The starting design is a 115-residue nanobody set against a helical surface of its target, 5-carboxymethyl-2-hydroxymuconate isomerase from a Paracoccaceae bacterium.

Target sequence: MAHLSIEYSENLGRQVDMAAFCEVARQAMAGSGTFPLAGIRVRAYCADHVAIGDGGDDLAFADLILRMGKGRDEATRLQVVEAVYAALENWVRPQITMPFALSLELVEINYPFAEKRLNTIRPALLARGAENV

Starting design: EVQLVESGGGLVQTGDSLRLSCAASGSTSGIITMAWFRQAPGKQRELVARVLGETSTKYADFAKVRFTISRDTAKQTVYLQMSSLRPEDTAVYYCAVSILSGTYWGQGTQVTVSS

A model of the two together, with the target as the first chain:
Amino acid sequence: MAHLSIEYSENLGRQVDMAAFCEVARQAMAGSGTFPLAGIRVRAYCADHVAIGDGGDDLAFADLILRMGKGRDEATRLQVVEAVYAALENWVRPQITMPFALSLELVEINYPFAEKRLNTIRPALLARGAENV
Amino acid sequence: EVQLVESGGGLVQTGDSLRLSCAASGSTSGIITMAWFRQAPGKQRELVARVLGETSTKYADFAKVRFTISRDTAKQTVYLQMSSLRPEDTAVYYCAVSILSGTYWGQGTQVTVSS
């Protein structure tokens, strides 16, 4: 499992196509070589209410939490964080005209207190001929 | 490196239709969006419409009713069907393609709508 959750300020969404931002993240995660395709799930949530820094209305953020399964070493986890962060930073930076913070934290899923038994995505991708499922 | 070739522009009359095409070539794996922008004289470049992935579309308010964007993934080509054209649609129309490394732009195709 590789879940990327994105919380962002509404003013960011006025400058940045956040659906495209999710696709950038999905491609970066897929291209890292670390995650089976069937496990990659990216979503973004607009914060209904924010208070940032000094309370100014012109401050923006996107806060990212990557939840992945245990078993990768520290070097692999650091490489994944850098690959995903760099892809998003490079893609979004030219579009931003306000003070902006992009943050990404990687957390490991708290095994064995996780269940994922129901999954029809993997067989559907296999039926399409996808690899690294 | 992605190369873009726009076509289909020209001089038309108010009420006419045009179909713009943009073919992408080169390193086209991993395309995130294919889009049309336009720039009228003295104005900033503005989004007309974009396709995310294969079928997810977004339109500017002025385009929602009269324009349709579509993508042929096999040909890596994006189309803009424009109908009920008006003089205010006169602009250079630019194709844009986004991949992870950035956005690539065509050289533009002129659309001129006379009254």

Numbering runs sequentially along each chain rather than following an antibody scheme. In the binder's CDR1, the Gly30 backbone hydrogen-bonds to target Gln27, and Ile32 rests on target Ala20, Glu23 and Val24. In CDR2, Arg50 forms a salt bridge with target Asp17, while Leu52 lies against target Ala19, Ala20 and Glu23. In CDR3, Ser98 hydrogen-bonds to target Trp91, and Leu100 covers target Val24 and Gln27.

All structures and outcomes here are computed, and none is confirmed by experiment. Each trial mutates the best binder so far, called the parent, and is compared with it.

Is Ile99Lys + Leu100Ile predicted to enhance affinity, reduce it or leave it alone?

It is predicted to enhance it, and the variant becomes the parent. Binder position 99 only grazes target Trp91, whether it holds isoleucine or lysine. Ile100 keeps leucine's contacts with target Val24 and Gln27 and also reaches Ala28 and Ala87. A better fit against these small nonpolar residues may explain the gain, although neither mutation is tested alone.

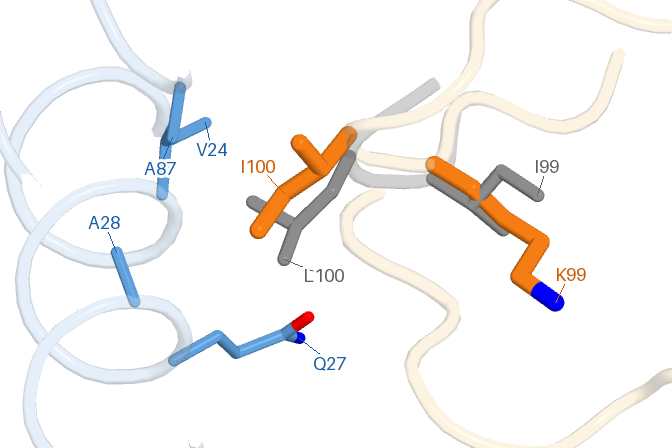
Leu100Ile and Ile99Lys near target Val24, Gln27, Ala28 and Ala87, with old side chains gray, new ones orange and target residues blue. Here and below, any dashes link polar atoms that lie close in one sampled model; some don't hold up in repeat predictions, and the text doesn't count them.

Would you expect Ser56Asn to loosen the binder's hold on the target?

No, the predicted hold tightens, and Asn56 is kept. Serine at this CDR2 position has no stable contact, whereas asparagine just brushes target Ala19. Meanwhile, binder Leu52 loses touch with target Glu23. These small changes do not explain the improvement.

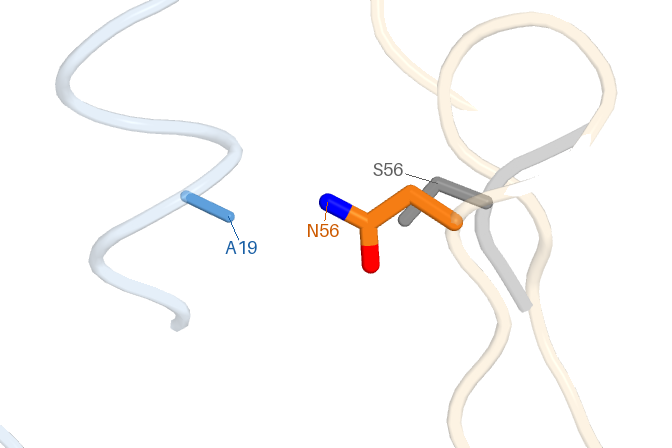
Ser56Asn beside target Ala19.

Is Thr33Ser + Thr103Val expected to increase affinity?

Yes, an increase is expected, and both mutations are carried forward. In CDR1, Thr33 only skims target Ala20, but Ser33 hydrogen-bonds to target Asp17. In CDR3, Thr103 has no lasting contact, but the nonpolar Val103 settles against target Trp91 and Gln95.

The binder also shifts. Its framework Gln44 hydrogen-bonds to target Gln15, its Leu47 bonds backbone to backbone with target Arg14, and its Arg50 now lies against Asp17. In exchange, binder Gly30, Ile32 and Leu52 lose their contacts with target Gln27, Val24 and Ala20, respectively. The gain may come from either mutation or from the new seating as a whole.

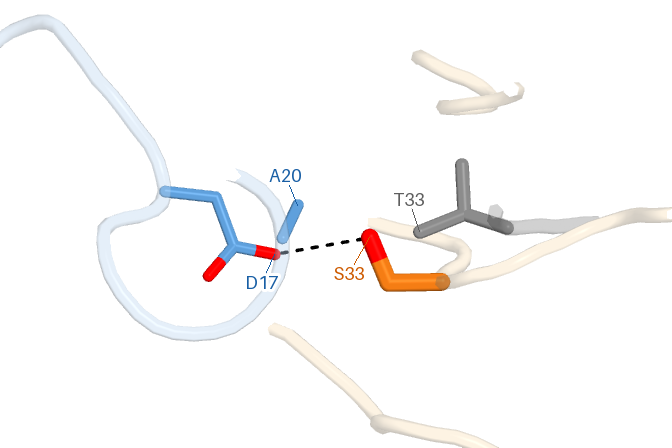
Thr33Ser with target Asp17 and Ala20.

Does the model class Ile32Tyr as affinity-enhancing, affinity-reducing or affinity-neutral?

It comes out strongly affinity-reducing, so the parent stays. Binder Ile32 fits against target Ala20 and Glu23, but with tyrosine the model finds no reliable way to dock the binder. The large ring and its hydroxyl probably cannot be accommodated so close to the target helix.

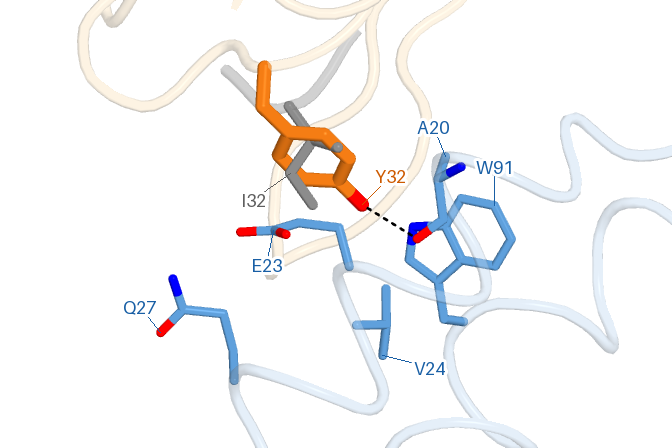
Ile32Tyr with target Ala20, Glu23, Val24, Gln27 and Trp91.

Should Ile32Val + Val103Phe loosen the predicted hold?

Yes, it loosens greatly, and the pair is dropped. Binder Val32 touches target Glu23 and Val24 instead of Ala20 and Glu23, while Phe103 meets the same target Trp91 and Gln95 as valine. The binder shifts, regaining starting contacts through its Leu52 and Ser98 but losing the hydrogen bonds from its Ser33, Gln44 and Leu47. Either size change could be what unseats those bonds.

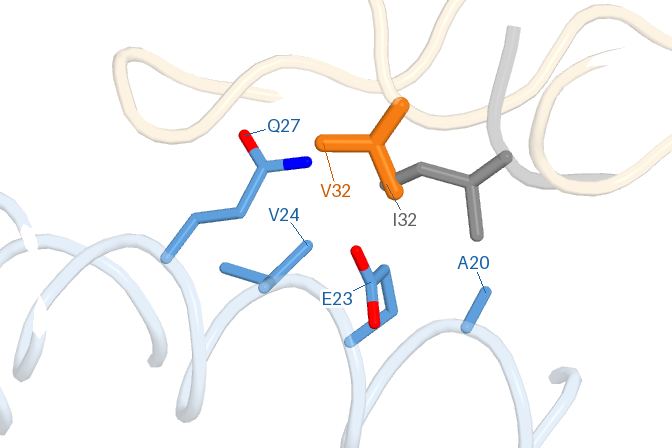
Ile32Val with target Ala20, Glu23, Val24 and Gln27.

Is affinity expected to rise with Lys99Leu + Gly102Trp?

No, a large fall is expected, and the parent is retained. Binder residue 99 now bonds to target Trp91 through the backbone, and leucine preserves this. Gly102 lightly touches Trp91, whereas Trp102 leans on target Pro94. Binder Arg45 also gains a hydrogen bond to the backbone of target Gln15, and Ile100 gains contact with target Val24. These additions do not account for the loss, which might reflect losing glycine's flexibility or lysine's charge.

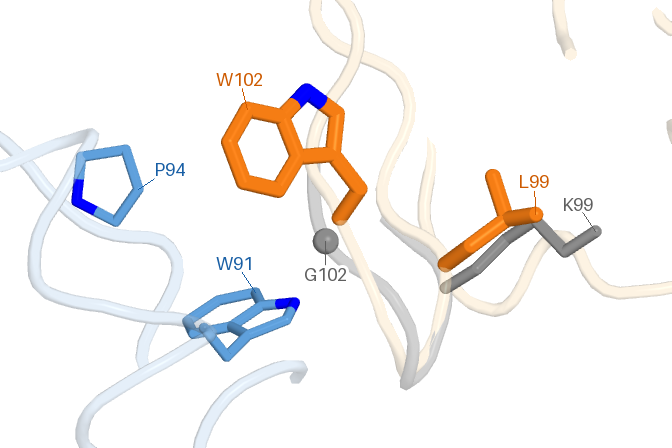
Lys99Leu and Gly102Trp with target Trp91 and Pro94.

Which prediction fits Leu52Met + Ile100Gln: higher, lower or unchanged affinity?

Higher affinity is predicted, and this variant becomes the parent. Binder Met52 rests on target Ala19, as leucine does. Ile100 in the outgoing parent lies against target Gln27, whereas Gln100 contacts both Gln27 and Val24 and hydrogen-bonds to the Val24 backbone. Glutamine seems to suit this spot by combining a carbon stem for packing with a polar tip, though methionine may also contribute.

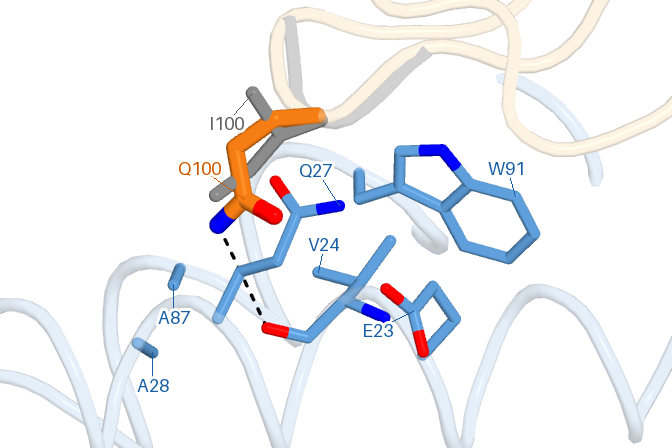
Ile100Gln with target Glu23, Val24, Gln27, Ala28, Ala87 and Trp91.

Would you expect a looser hold from Ile32Val + Arg50Gln?

Yes, the modelled hold is much looser, and neither mutation is kept. Binder Val32 retains isoleucine's contacts with target Ala20 and Glu23. Gln50 still lies against target Asp17 but, being neutral, cannot form arginine's salt bridge. That lost charge pairing is the likeliest cause, although valine's smaller size may matter too.

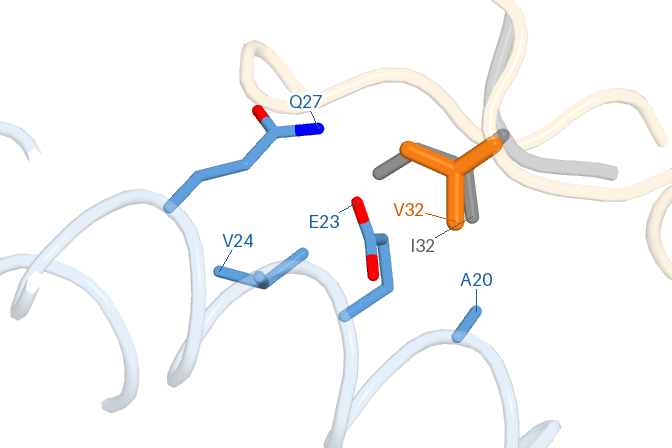
Ile32Val beside target Ala20, Glu23, Val24 and Gln27.

Is Arg50Val + Gln100Leu expected to increase affinity?

No, a steep decrease is expected, so the parent stands. Binder Val50 touches target Asp17 without a salt bridge, and Leu100 covers target Val24 and Gln27 without glutamine's hydrogen bond. In the framework, Phe37 gains contact with target Gln15, while Arg45 loses a hydrogen bond to the backbone of target Gln95. Nonpolar contact apparently fails to replace the polar interactions, but the cost cannot be divided between the mutations.

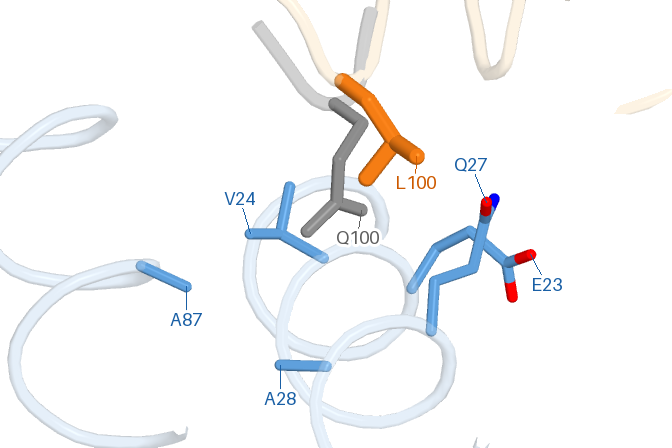
Gln100Leu with target Glu23, Val24, Gln27, Ala28 and Ala87.

In the model, does Ser33Asp enhance affinity, reduce it or have no effect?

It reduces predicted affinity and is set aside. Binder Ser33 hydrogen-bonds to target Asp17, whereas Asp33 places one negative charge near another. Trading a hydrogen bond for repulsion is a plausible reason for the decline.

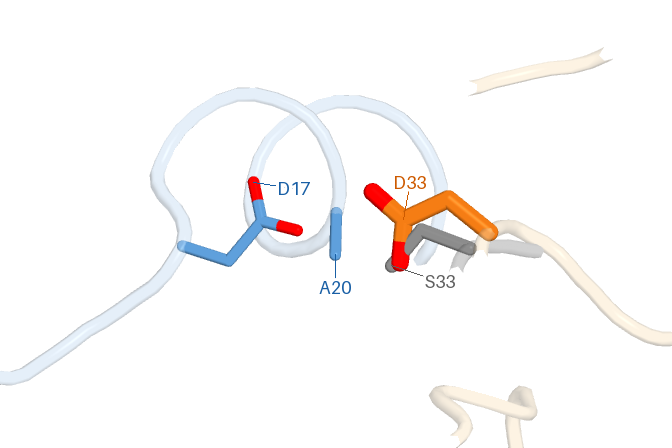
Ser33Asp with target Asp17 and Ala20.

Would you expect Ser98Ile + Lys99Trp to loosen the hold?

Yes, the predicted hold weakens sharply, and the parent remains. In the parent, Ser98 sits lightly against target Ala20 and Trp91, and the Lys99 backbone bonds to Trp91. The variant docks differently, with Ile98 against target Gln79 and Glu82 and the Trp99 backbone bonded to Gln79. The bulkier pair may not fit the parent's arrangement.

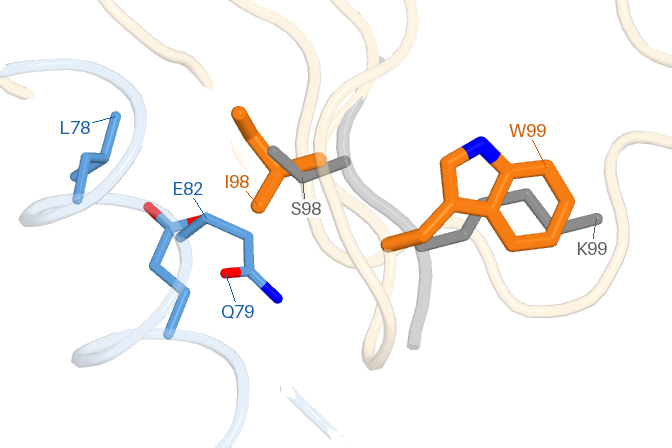
Ser98Ile and Lys99Trp with target Leu78, Gln79 and Glu82, the old binder overlaid on the new pose.

Is an increase in affinity expected from Met52Ile + Gln100Phe?

No, a large decrease is expected, and the pair is discarded. Binder Ile52 keeps the contact with target Ala19. Phe100 spreads over target Val24, Gln27, Ala28 and Ala87 but forfeits the hydrogen bond to the Val24 backbone. Again, binder Phe37 meets target Gln15 and binder Arg45 lets go of target Gln95. Broader packing may not make up for the missing bonds, though the branched Ile52 could share responsibility.

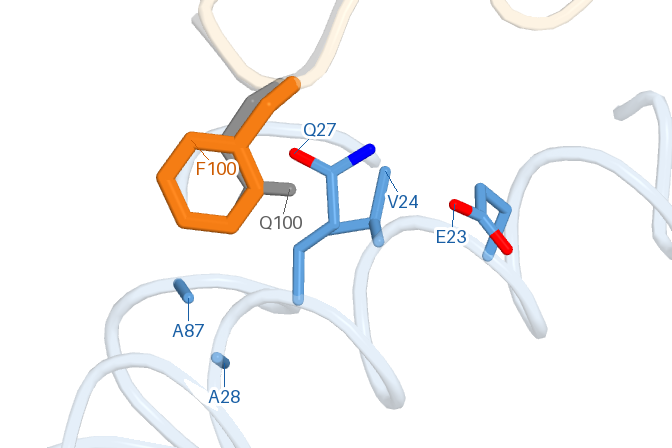
Gln100Phe with target Glu23, Val24, Gln27, Ala28 and Ala87.

Is Ser98Arg + Ser101Arg predicted to be affinity-enhancing, affinity-reducing or affinity-neutral?

It is predicted to be strongly affinity-reducing, leaving the parent in place. Both binder serines lightly touch target Trp91, and Ser98 also brushes target Ala20. With the arginines, no dependable complex emerges. Long, charged side chains may crowd this largely nonpolar patch, and they would also flank the binder's positive Lys99.

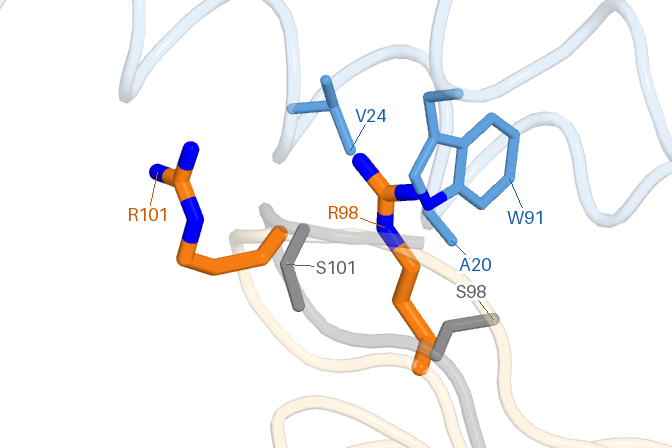
Ser98Arg and Ser101Arg overlaid on the parent's pose, with target Ala20, Val24 and Trp91.

Would you expect Ser33Asp + Ser98Ala to loosen the binder's grip?

Yes, the predicted grip is far looser, and the variant is not kept. The model cannot place it with confidence. Binder Asp33 removes the serine that bonds to target Asp17, and Ala98 removes a hydroxyl near target Ala20 and Trp91. Ser33Asp alone causes a smaller decline, which suggests that the Ser98 hydroxyl matters despite its faint contacts.

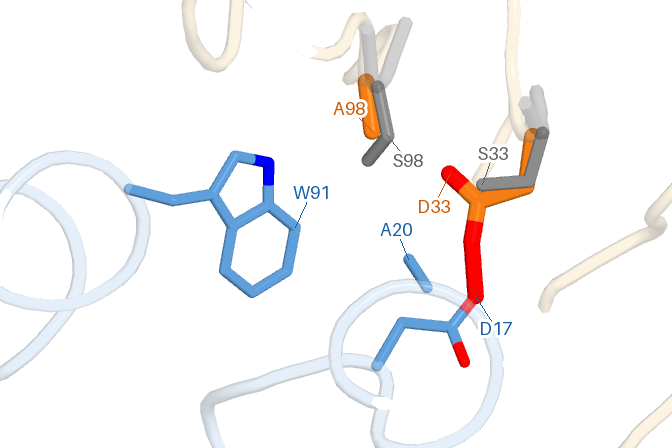
Ser33Asp and Ser98Ala with target Asp17, Ala20 and Trp91.

Is Arg50Gln + Val103Leu expected to increase affinity?

No, a large decrease is expected, and the parent is unchanged. The variant has no trustworthy docked position. Binder Gln50 lacks the charge to pair with target Asp17, and Leu103 is larger than the valine that fits against target Trp91 and Gln95. Either could be responsible, although every trial that removes Arg50 fares much worse.

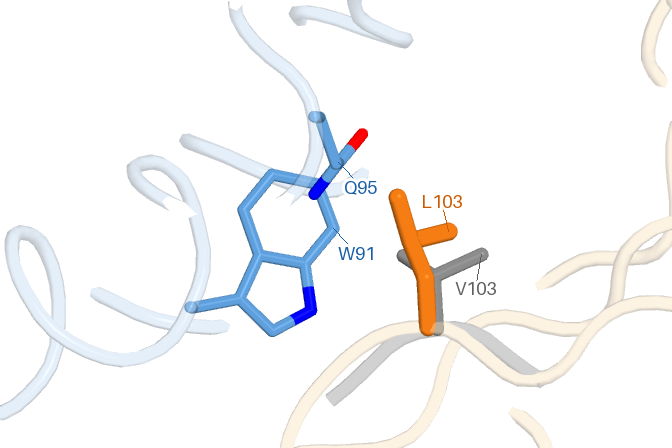
Val103Leu overlaid on the parent's pose, with target Trp91 and Gln95.

The best design overall differs from the start by Thr33Ser + Leu52Met + Ser56Asn + Ile99Lys + Leu100Gln + Thr103Val. It is predicted to bind far better than the start, with a confidently modelled interface.

Final design: EVQLVESGGGLVQTGDSLRLSCAASGSTSGIISMAWFRQAPGKQRELVARVMGETNTKYADFAKVRFTISRDTAKQTVYLQMSSLRPEDTAVYYCAVSKQSGVYWGQGTQVTVSS

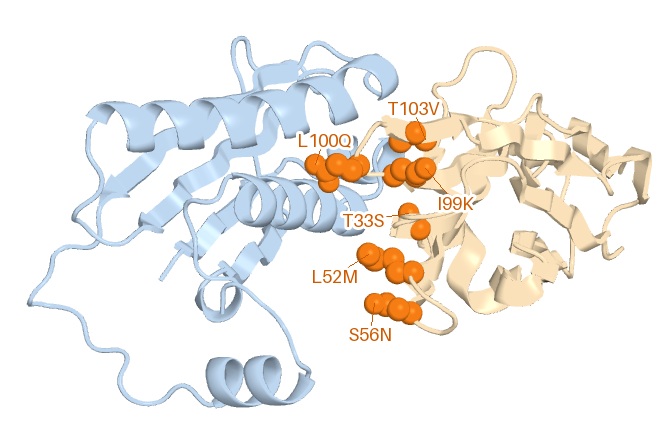
The whole final complex, with the target pale blue, the binder pale orange and side chains that differ from the start as orange spheres.

Around target Asp17, the predictions favor a positive arginine at binder position 50 and a small hydrogen-bonding serine at 33. Along the neighboring helix, they favor medium-sized nonpolar side chains, with Ile32 on target Ala20 and Glu23 and Met52 on target Ala19, followed by a glutamine at 100 that can both pack and bond to the Val24 backbone. Asn56 helps for reasons that remain unclear. At target Trp91, they favor a compact valine at 103, a backbone bond from Lys99, and small residues at 98, 101 and 102. The binder's framework completes the interface, with Gln44 bonding to target Gln15 and Thr97, Arg45 to the Gln95 backbone, and Leu47 to the Arg14 backbone.

The clearest things to avoid, each tested alone, are tyrosine at binder position 32 and a negative charge at 33. Paired mutations argue more tentatively against removing Arg50, shrinking Ile32, replacing Ser98, exchanging Gln100 for a nonpolar residue or adding bulk to CDR3. Across these predictions, extra contact tends not to pay when it costs a hydrogen bond or salt bridge that seats the binder in its favored pose.